Mutations in a minibinder against a Thermoplasma DUF302 protein

A phenylalanine on a target helix, flanked by a tyrosine and several charged side chains, marks this site on the DUF302 domain-containing protein from Thermoplasma. All structures and statements about binding here come from computation, not experiment.

Target sequence: MSQYSNMYKFEIDIQGNLEEVYGRIFSVLKQAGYIILSYVDVAEILQRTMQKKIDPLYILNICKPAAANEFISESYETSMFIPCKLVLHQMGENTRVSLQLISPQIETFTDLSTDVAKKYENEIVDILKKM

Starting minibinder, 86 residues: HKSSMSAEELLKFAKDFLEDAKEYPGLNQQSLIDHLYIIVRQLRNRFGFTDVSRDDVAKLEGASKDSIIDYLEKLIEKIEELVEKQ

In silico complex, binder last:
Amino acid sequence: MSQYSNMYKFEIDIQGNLEEVYGRIFSVLKQAGYIILSYVDVAEILQRTMQKKIDPLYILNICKPAAANEFISESYETSMFIPCKLVLHQMGENTRVSLQLISPQIETFTDLSTDVAKKYENEIVDILKKM
Amino acid sequence: HKSSMSAEELLKFAKDFLEDAKEYPGLNQQSLIDHLYIIVRQLRNRFGFTDVSRDDVAKLEGASKDSIIDYLEKLIEKIEELVEKQ
Repeated sequence: MSQYSNMYKFEIDIQGNLEEVYGRIFSVLKQAGYIILSYVDVAEILQRTMQKKIDPLYILNICKPAAANEFISESYETSMFIPCKLVLHQMGENTRVSLQLISPQIETFTDLSTDVAKKYENEIVDILKKM
Repeated sequence: HKSSMSAEELLKFAKDFLEDAKEYPGLNQQSLIDHLYIIVRQLRNRFGFTDVSRDDVAKLEGASKDSIIDYLEKLIEKIEELVEKQ
């Protein structure tokens, strides 16, 4: 299965190892106005700190400043849900890319509209699908 | 099967990262260093470069942002040469 979605994530498998897929994702997201605010190499951290080997795994927080402005202008409460999380996990010859969906959390836990979240989630999903 | 990043893709990644590193002050030093490691690994493992190493990046641990950016610019020059040869 190359694509999957549920109440908290959209997920797609992209051919290539983690570093190659990350380099491509970095560039296509930047072209759409997204920056990577934080980057955690979990496998490196575990290997360095406790000599534990796991499959390569990156946890990213990505931000489009225009999107952040729309969220915060609506309510500072949205700061509990942004920036969007993107997870890259080596799955053999593919990299599994998982986008956190925040619109269900907003719908479940707040009275805020999900329109802004869905707009930017759909934009990122479309970018990932074209890879 | 062919799944590797091309030299042109590596160049675009490196140049795009350089722009972000200069523009966005929120990237911490460790994130900057980690991206240098990615680029050096690609150069060594995919393209056979022997004149860059992890040790060169390790010497930049704790260095100023300007020093890290200067090294990234040197890596970009190497990638530009690689692209020209292909």

Initially, the binder's first helix lays Phe13 and Phe17 against target Phe26, while its Glu19 and Asp20 pair with target Lys30. The second helix brings His35 and Ile38 to target Tyr22 and Tyr39. Each round mutates the reference, the best design so far, and mutations carry forward only when their variant replaces it.

Round 1 combines P25A, R46K, E73K and I76V, which are predicted to be harmless, leaving the reference unchanged. Only binder Arg46 has a steady partner, target Glu20. Lysine loses that salt bridge and only grazes the glutamate, suggesting that the pair is dispensable.

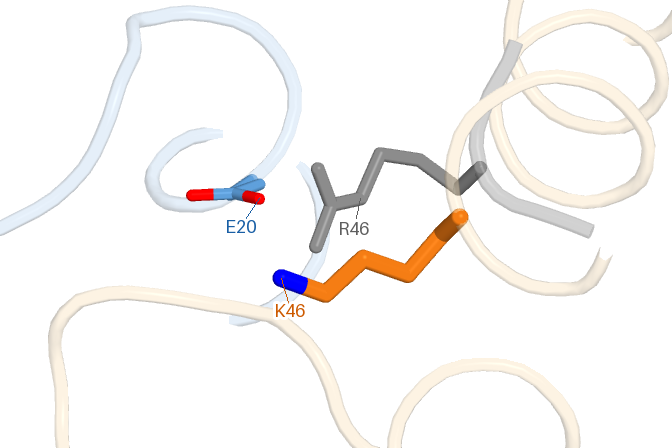
R46K beside target Glu20, with the old side chain gray, the new one orange and target residues blue. Dashes in these pictures mark polar contacts in a single prediction; the text counts only contacts that most of the models share.

In round 2, S4G, M5I and P25S leave predicted binding about level and are not adopted. Binder Gly4 keeps the hydrogen bond to target Arg24, which uses the backbone. Binder Ile5 still meets target Glu20, but lacks methionine's backbone bond to it and its contact with target Gly23.

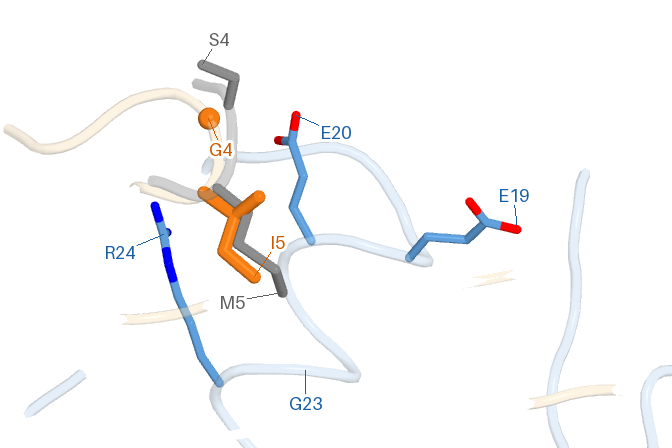
M5I and S4G near target Glu20, Gly23 and Arg24.

With E9D, F13L, F17R and Y24V in round 3, the modelled interface deteriorates. The original residues pair with target Arg24 and cover its Tyr22, Phe26 and Ile35. The variant cannot be placed reliably, so its contacts are unknown, but removing three rings and adding a charge plausibly spoils the nonpolar fit.

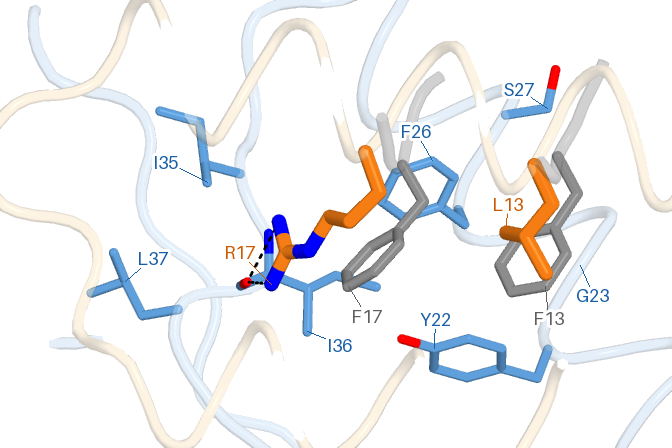
F13L and F17R with target Tyr22, Phe26 and Ile35.

Round 4 tries M5I, F17L and Y24K, and predicted binding is weaker. No dependable complex emerges. Since M5I is tolerated in round 2, suspicion falls on losing one or both of the binder rings that meet target Phe26 and Ile35.

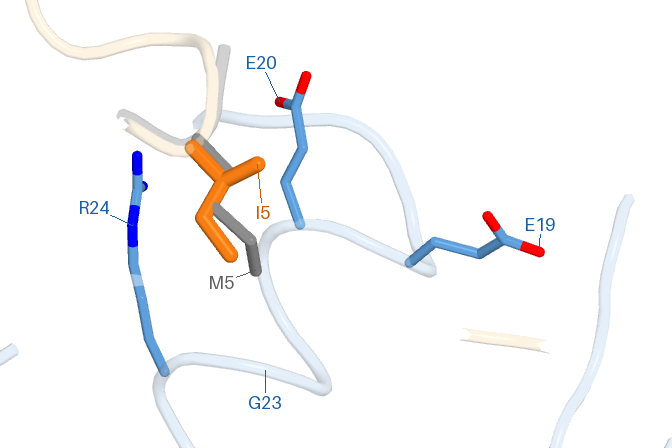
M5I near target Glu20, Gly23 and Arg24.

L27Q, D34A and H35M give a predicted loss in round 5, with an uncertain binding geometry. In the reference, binder Asp34 and His35 rest against target Tyr39, and the histidine hydrogen-bonds to target Tyr22. Methionine is a poor substitute for that polar ring, which may contribute.

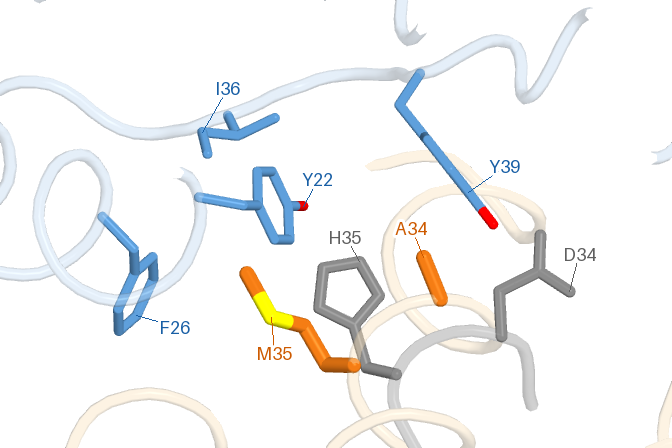
H35M and D34A beside target Tyr22 and Tyr39.

Round 6 introduces K12R, F13L and D16E, a set predicted to be harmful. The original side chains fit along the target helix from Tyr22 to Lys30, with binder Asp16 hydrogen-bonded to target Ser27. Charge and hydrophobic character are preserved, yet no trustworthy placement results, hinting that shape and length matter.

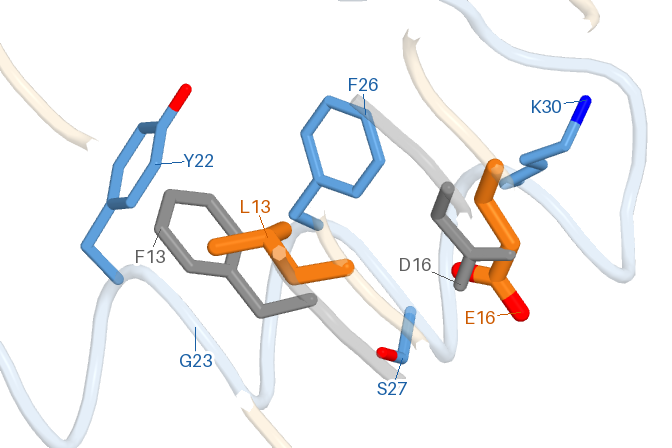
F13L and D16E facing target Phe26, Ser27 and Lys30.

The round 7 variant, E9R, F13D and L27Y, is inferior by the score. Its orientation is unresolved. Arginine could repel target Arg24, the former partner of binder Glu9, while aspartate puts a charge where binder Phe13 lies against target Tyr22, Gly23 and Phe26.

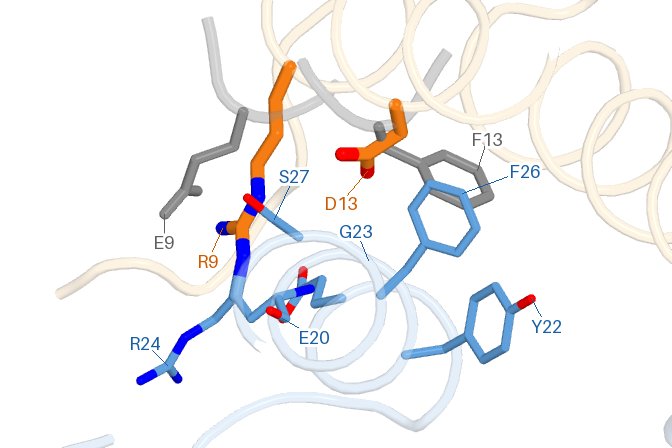
F13D and E9R with target Tyr22, Arg24 and Phe26.

Round 8 makes P25S, L27F, L43M and L82Y, and the modelled interface improves. In the binder loop, Leu27 only skims target Ile36 and Leu37, whereas Phe27 reaches target Phe26. The other mutated positions make no lasting contact, so added aromatic packing is the likeliest explanation, though it is not isolated. Binder Met5 loses its backbone bond to target Glu20. All four mutations enter the reference.

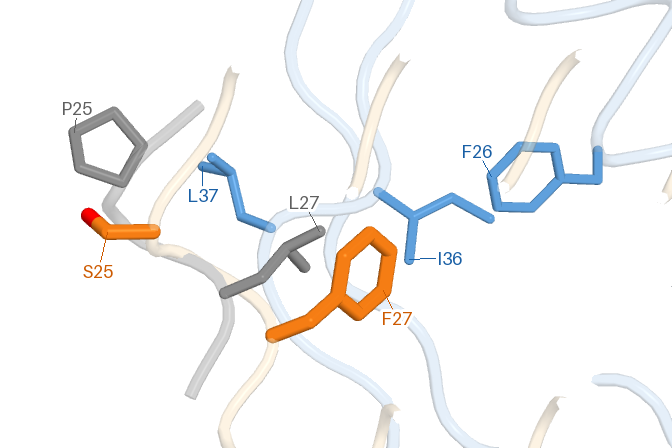
L27F and P25S near target Phe26, Ile36 and Leu37.

For H1N, Y24N and R41A in round 9, predicted binding is weaker, and the complex is poorly defined. Binder His1 has no regular partner, so the likelier costs are removing the binder's Tyr24 from target Ile35 and its Arg41 salt bridge to target Glu19.

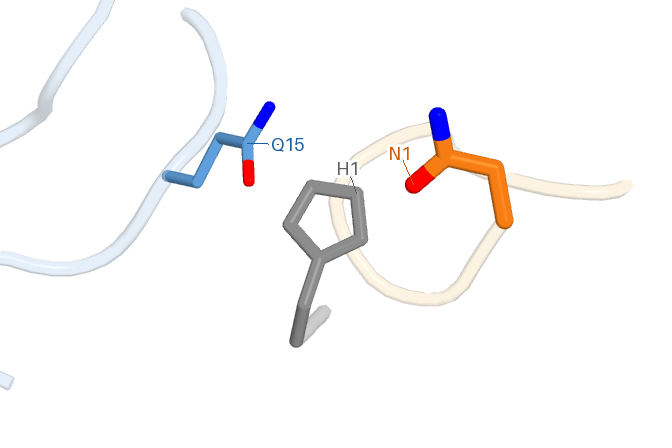
H1N near target Gln15, with the variant laid onto the earlier design's pose.

K12Q, Q42V and R46K bring a large predicted gain in round 10 and form the new reference. On the binder's second helix, Val42 trades glutamine's hydrogen bond to target Glu19 for packing against target Glu19 and Glu20. Binder Lys46 leans on the latter without a salt bridge, and binder Gln12 largely withdraws from target Ser27. The binder's Met5 and Arg41 gain packing on target Arg24 and Glu19, respectively. Valine may suit the glutamates' nonpolar stems, but the credit belongs to the set.

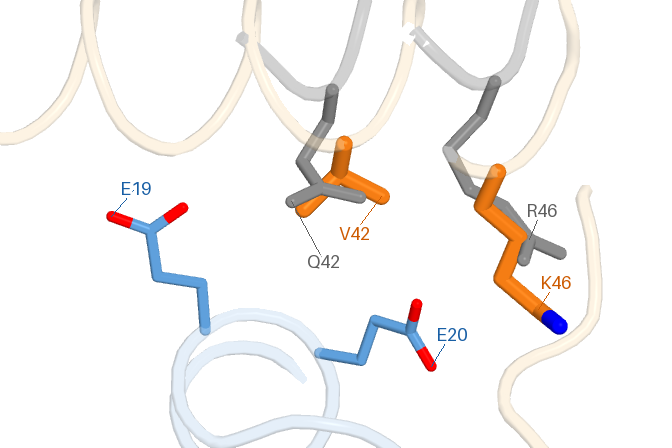
Q42V and R46K beside target Glu19 and Glu20.

Round 11 tests F13Q, D16L, D20E and R41S, and the modelled interface deteriorates sharply. No credible arrangement is found. The mutations make a nonpolar contact polar, remove the binder groups bonding to target Ser27 and Glu19, and lengthen a partner of target Lys30. Any of these could contribute.

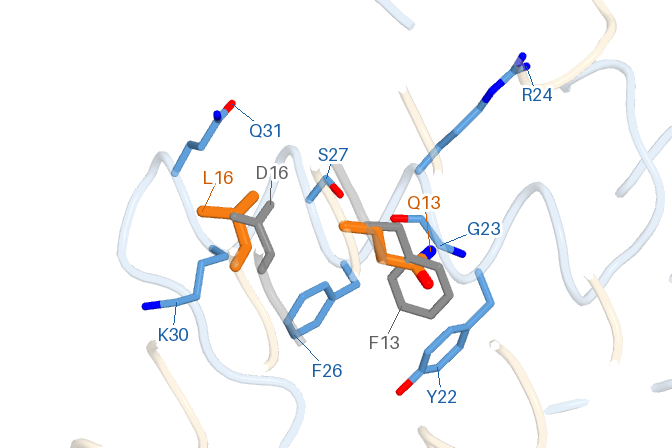
F13Q and D16L facing target Phe26, Ser27 and Lys30.

In round 12, F17I, I38T and V42H are predicted to be very harmful. The replaced residues supply nonpolar contact with target Phe26, Tyr22, Glu19 and Glu20. The new contacts cannot be read, but threonine and histidine may be too polar or wrongly shaped for this surface.

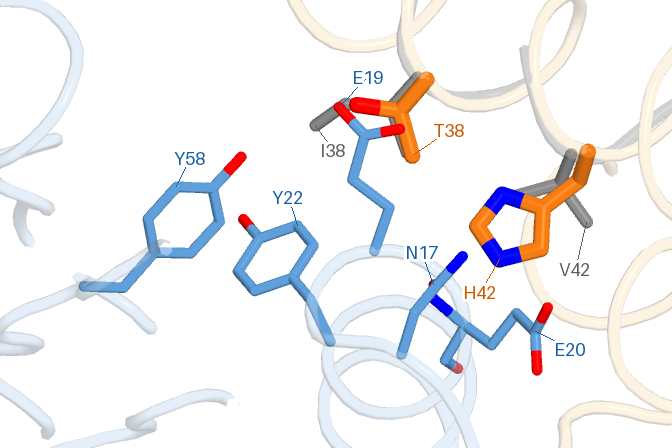
I38T and V42H near target Glu19, Glu20 and Tyr22, overlaid on the earlier design's pose.

With H1W, F13L and V42N in round 13, predicted binding is much weaker and the placement doubtful. Binder His1 only brushes the target's chain end. Leucine probably covers target Gly23 and its aromatic neighbours less well than phenylalanine, while asparagine returns an amide to binder position 42.

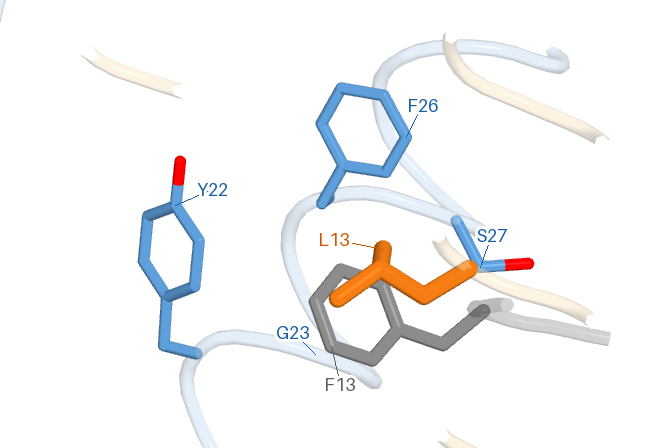
F13L with target Tyr22, Gly23 and Phe26.

Round 14 combines S4N, E9L, F13H and E19K for a large predicted loss, without a settled complex. Binder Glu9 and Glu19 normally form salt bridges with target Arg24 and Lys30. Leucine cannot, and lysine may add repulsion. Histidine keeps a ring at binder position 13, but a smaller, more polar one.

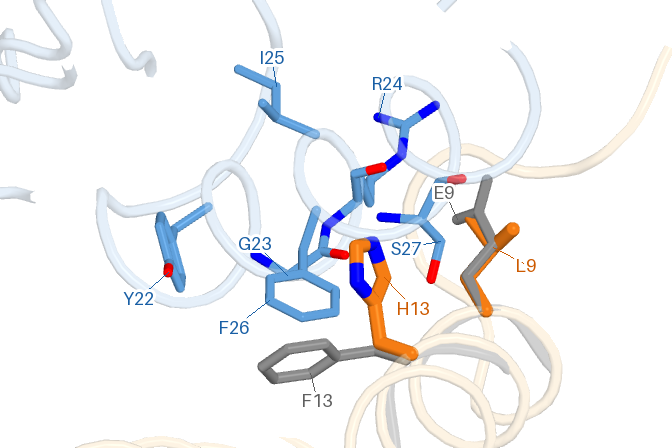
F13H and E9L near target Arg24 and Phe26, overlaid on the earlier design's pose.

K2P, S3P, M5I and I38V make the round 15 variant far inferior by the score. Its geometry is uncertain. Prolines could disturb the backbone bond from binder Ser3 to target Arg24, isoleucine lacks methionine's reach, and valine shortens the side chain lying against target Glu19 and Tyr22.

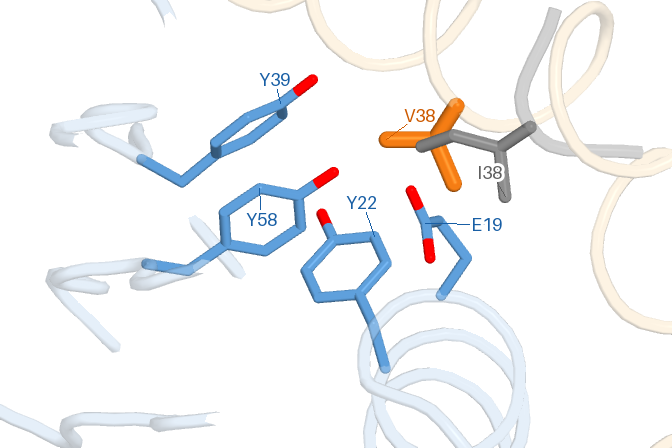
I38V among target Glu19, Tyr22, Tyr39 and Tyr58.

Round 16 applies F17R, E19D and H35E, and predicted binding is far weaker. Charges replace the binder rings at target Phe26 and Tyr22, and an acid paired with target Lys30 is shortened. Burying those charges is probably costly, although no reliable model shows where they go.

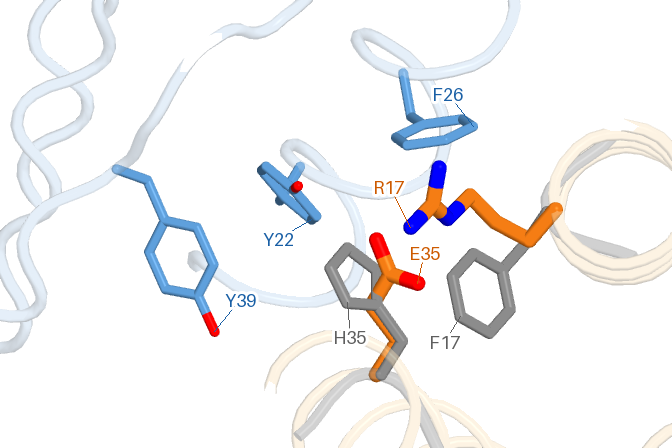
H35E and F17R by target Tyr22, Phe26 and Tyr39, overlaid on the earlier design's pose.

Under E19T, D20L and I38R in round 17, the modelled interface deteriorates severely, leaving no convincing fit. Both binder salt bridges to target Lys30 lose their acid, and a long arginine may crowd the space isoleucine occupies beside target Tyr22.

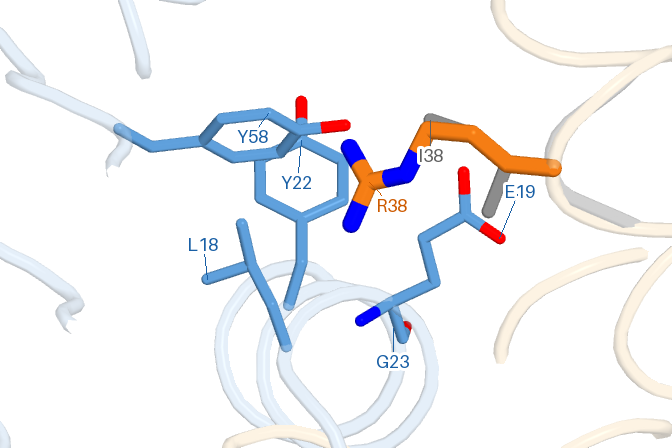
I38R near target Glu19, Tyr22 and Tyr58, overlaid on the earlier design's pose.

Round 18 introduces H1N, S3G and F17L, which are predicted to be helpful and join the reference. Binder positions 1 and 3 disengage, giving up a backbone bond to target Arg24, while binder Leu17 retains contact with target Phe26. Binder Phe27 gains packing on target Phe26 and Leu37, and binder Ser31 hydrogen-bonds to the latter's backbone. Binder Asp34 loses a hydrogen bond to target Tyr39, and binder Val42 leaves target Glu20. The smaller leucine may let the loop settle closer. Its acceptance here also makes Y24K the likelier liability in round 4, though the backgrounds differ.

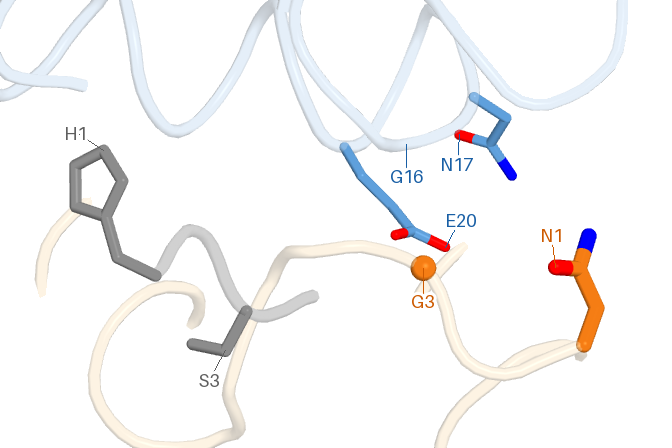
S3G and H1N near target Gly16, Asn17 and Glu20, with the old binder laid onto the new pose.

G3N, S4T, E9Y and D34I produce a large predicted loss in round 19, with no clear binding mode. Binder positions 3 and 4 have little contact to lose. More plausible causes are removing the binder's Glu9 salt bridge to target Arg24 and placing a branched, nonpolar side chain where its Asp34 meets target Tyr39.

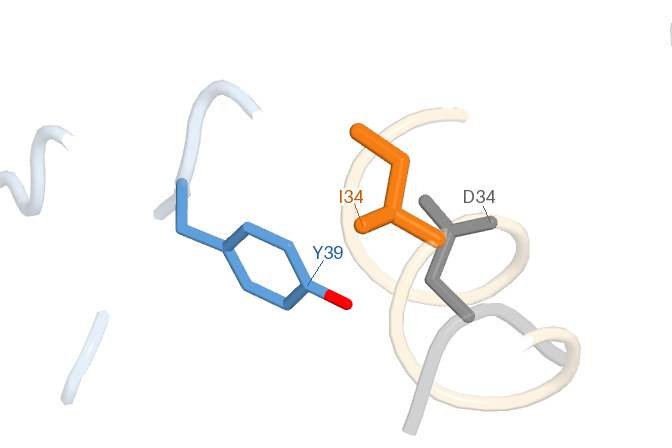
D34I beside target Tyr39.

The round 18 design is the best overall, far superior to the start by the score and with a confidently predicted interface. It carries H1N, S3G, K12Q, F17L, P25S, L27F, Q42V, L43M, R46K and L82Y.

Final sequence: NKGSMSAEELLQFAKDLLEDAKEYSGFNQQSLIDHLYIIVRVMRNKFGFTDVSRDDVAKLEGASKDSIIDYLEKLIEKIEEYVEKQ

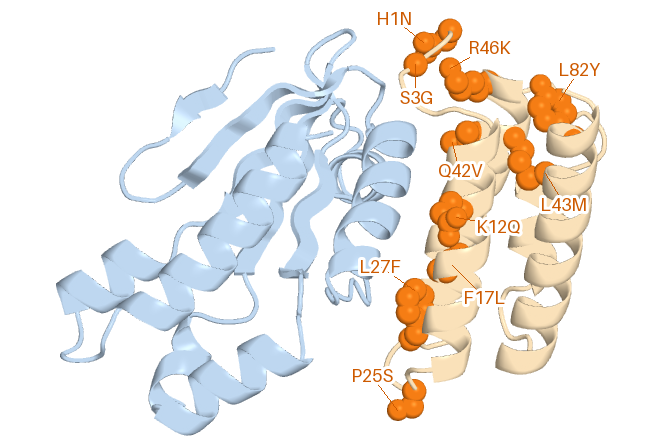
The final complex, with the target pale blue, the binder pale orange and side chains that differ from the start as orange spheres.

The predictions favor a nonpolar core around target Tyr22, Gly23 and Phe26, although every positional preference is inferred from grouped mutations. On the binder, this means phenylalanine at 13, leucine or phenylalanine at 17, phenylalanine at 27, a hydrogen-bonding histidine at 35 and isoleucine at 38. Binder Tyr24 extends the cover to target Ile35, and a small nonpolar residue at binder position 42 accompanies the largest predicted gain.

Around that core, the predictions favor complementary polar groups: binder Glu9 for target Arg24, binder Asp16 for target Ser27, binder Glu19 and Asp20 for target Lys30, and binder Arg41 for target Glu19. A salt bridge to target Glu20 appears optional. The changes to avoid are replacing binder Phe13 or Ile38, putting charge against the target's aromatic rings, and stripping or reversing the paired charges at the rim.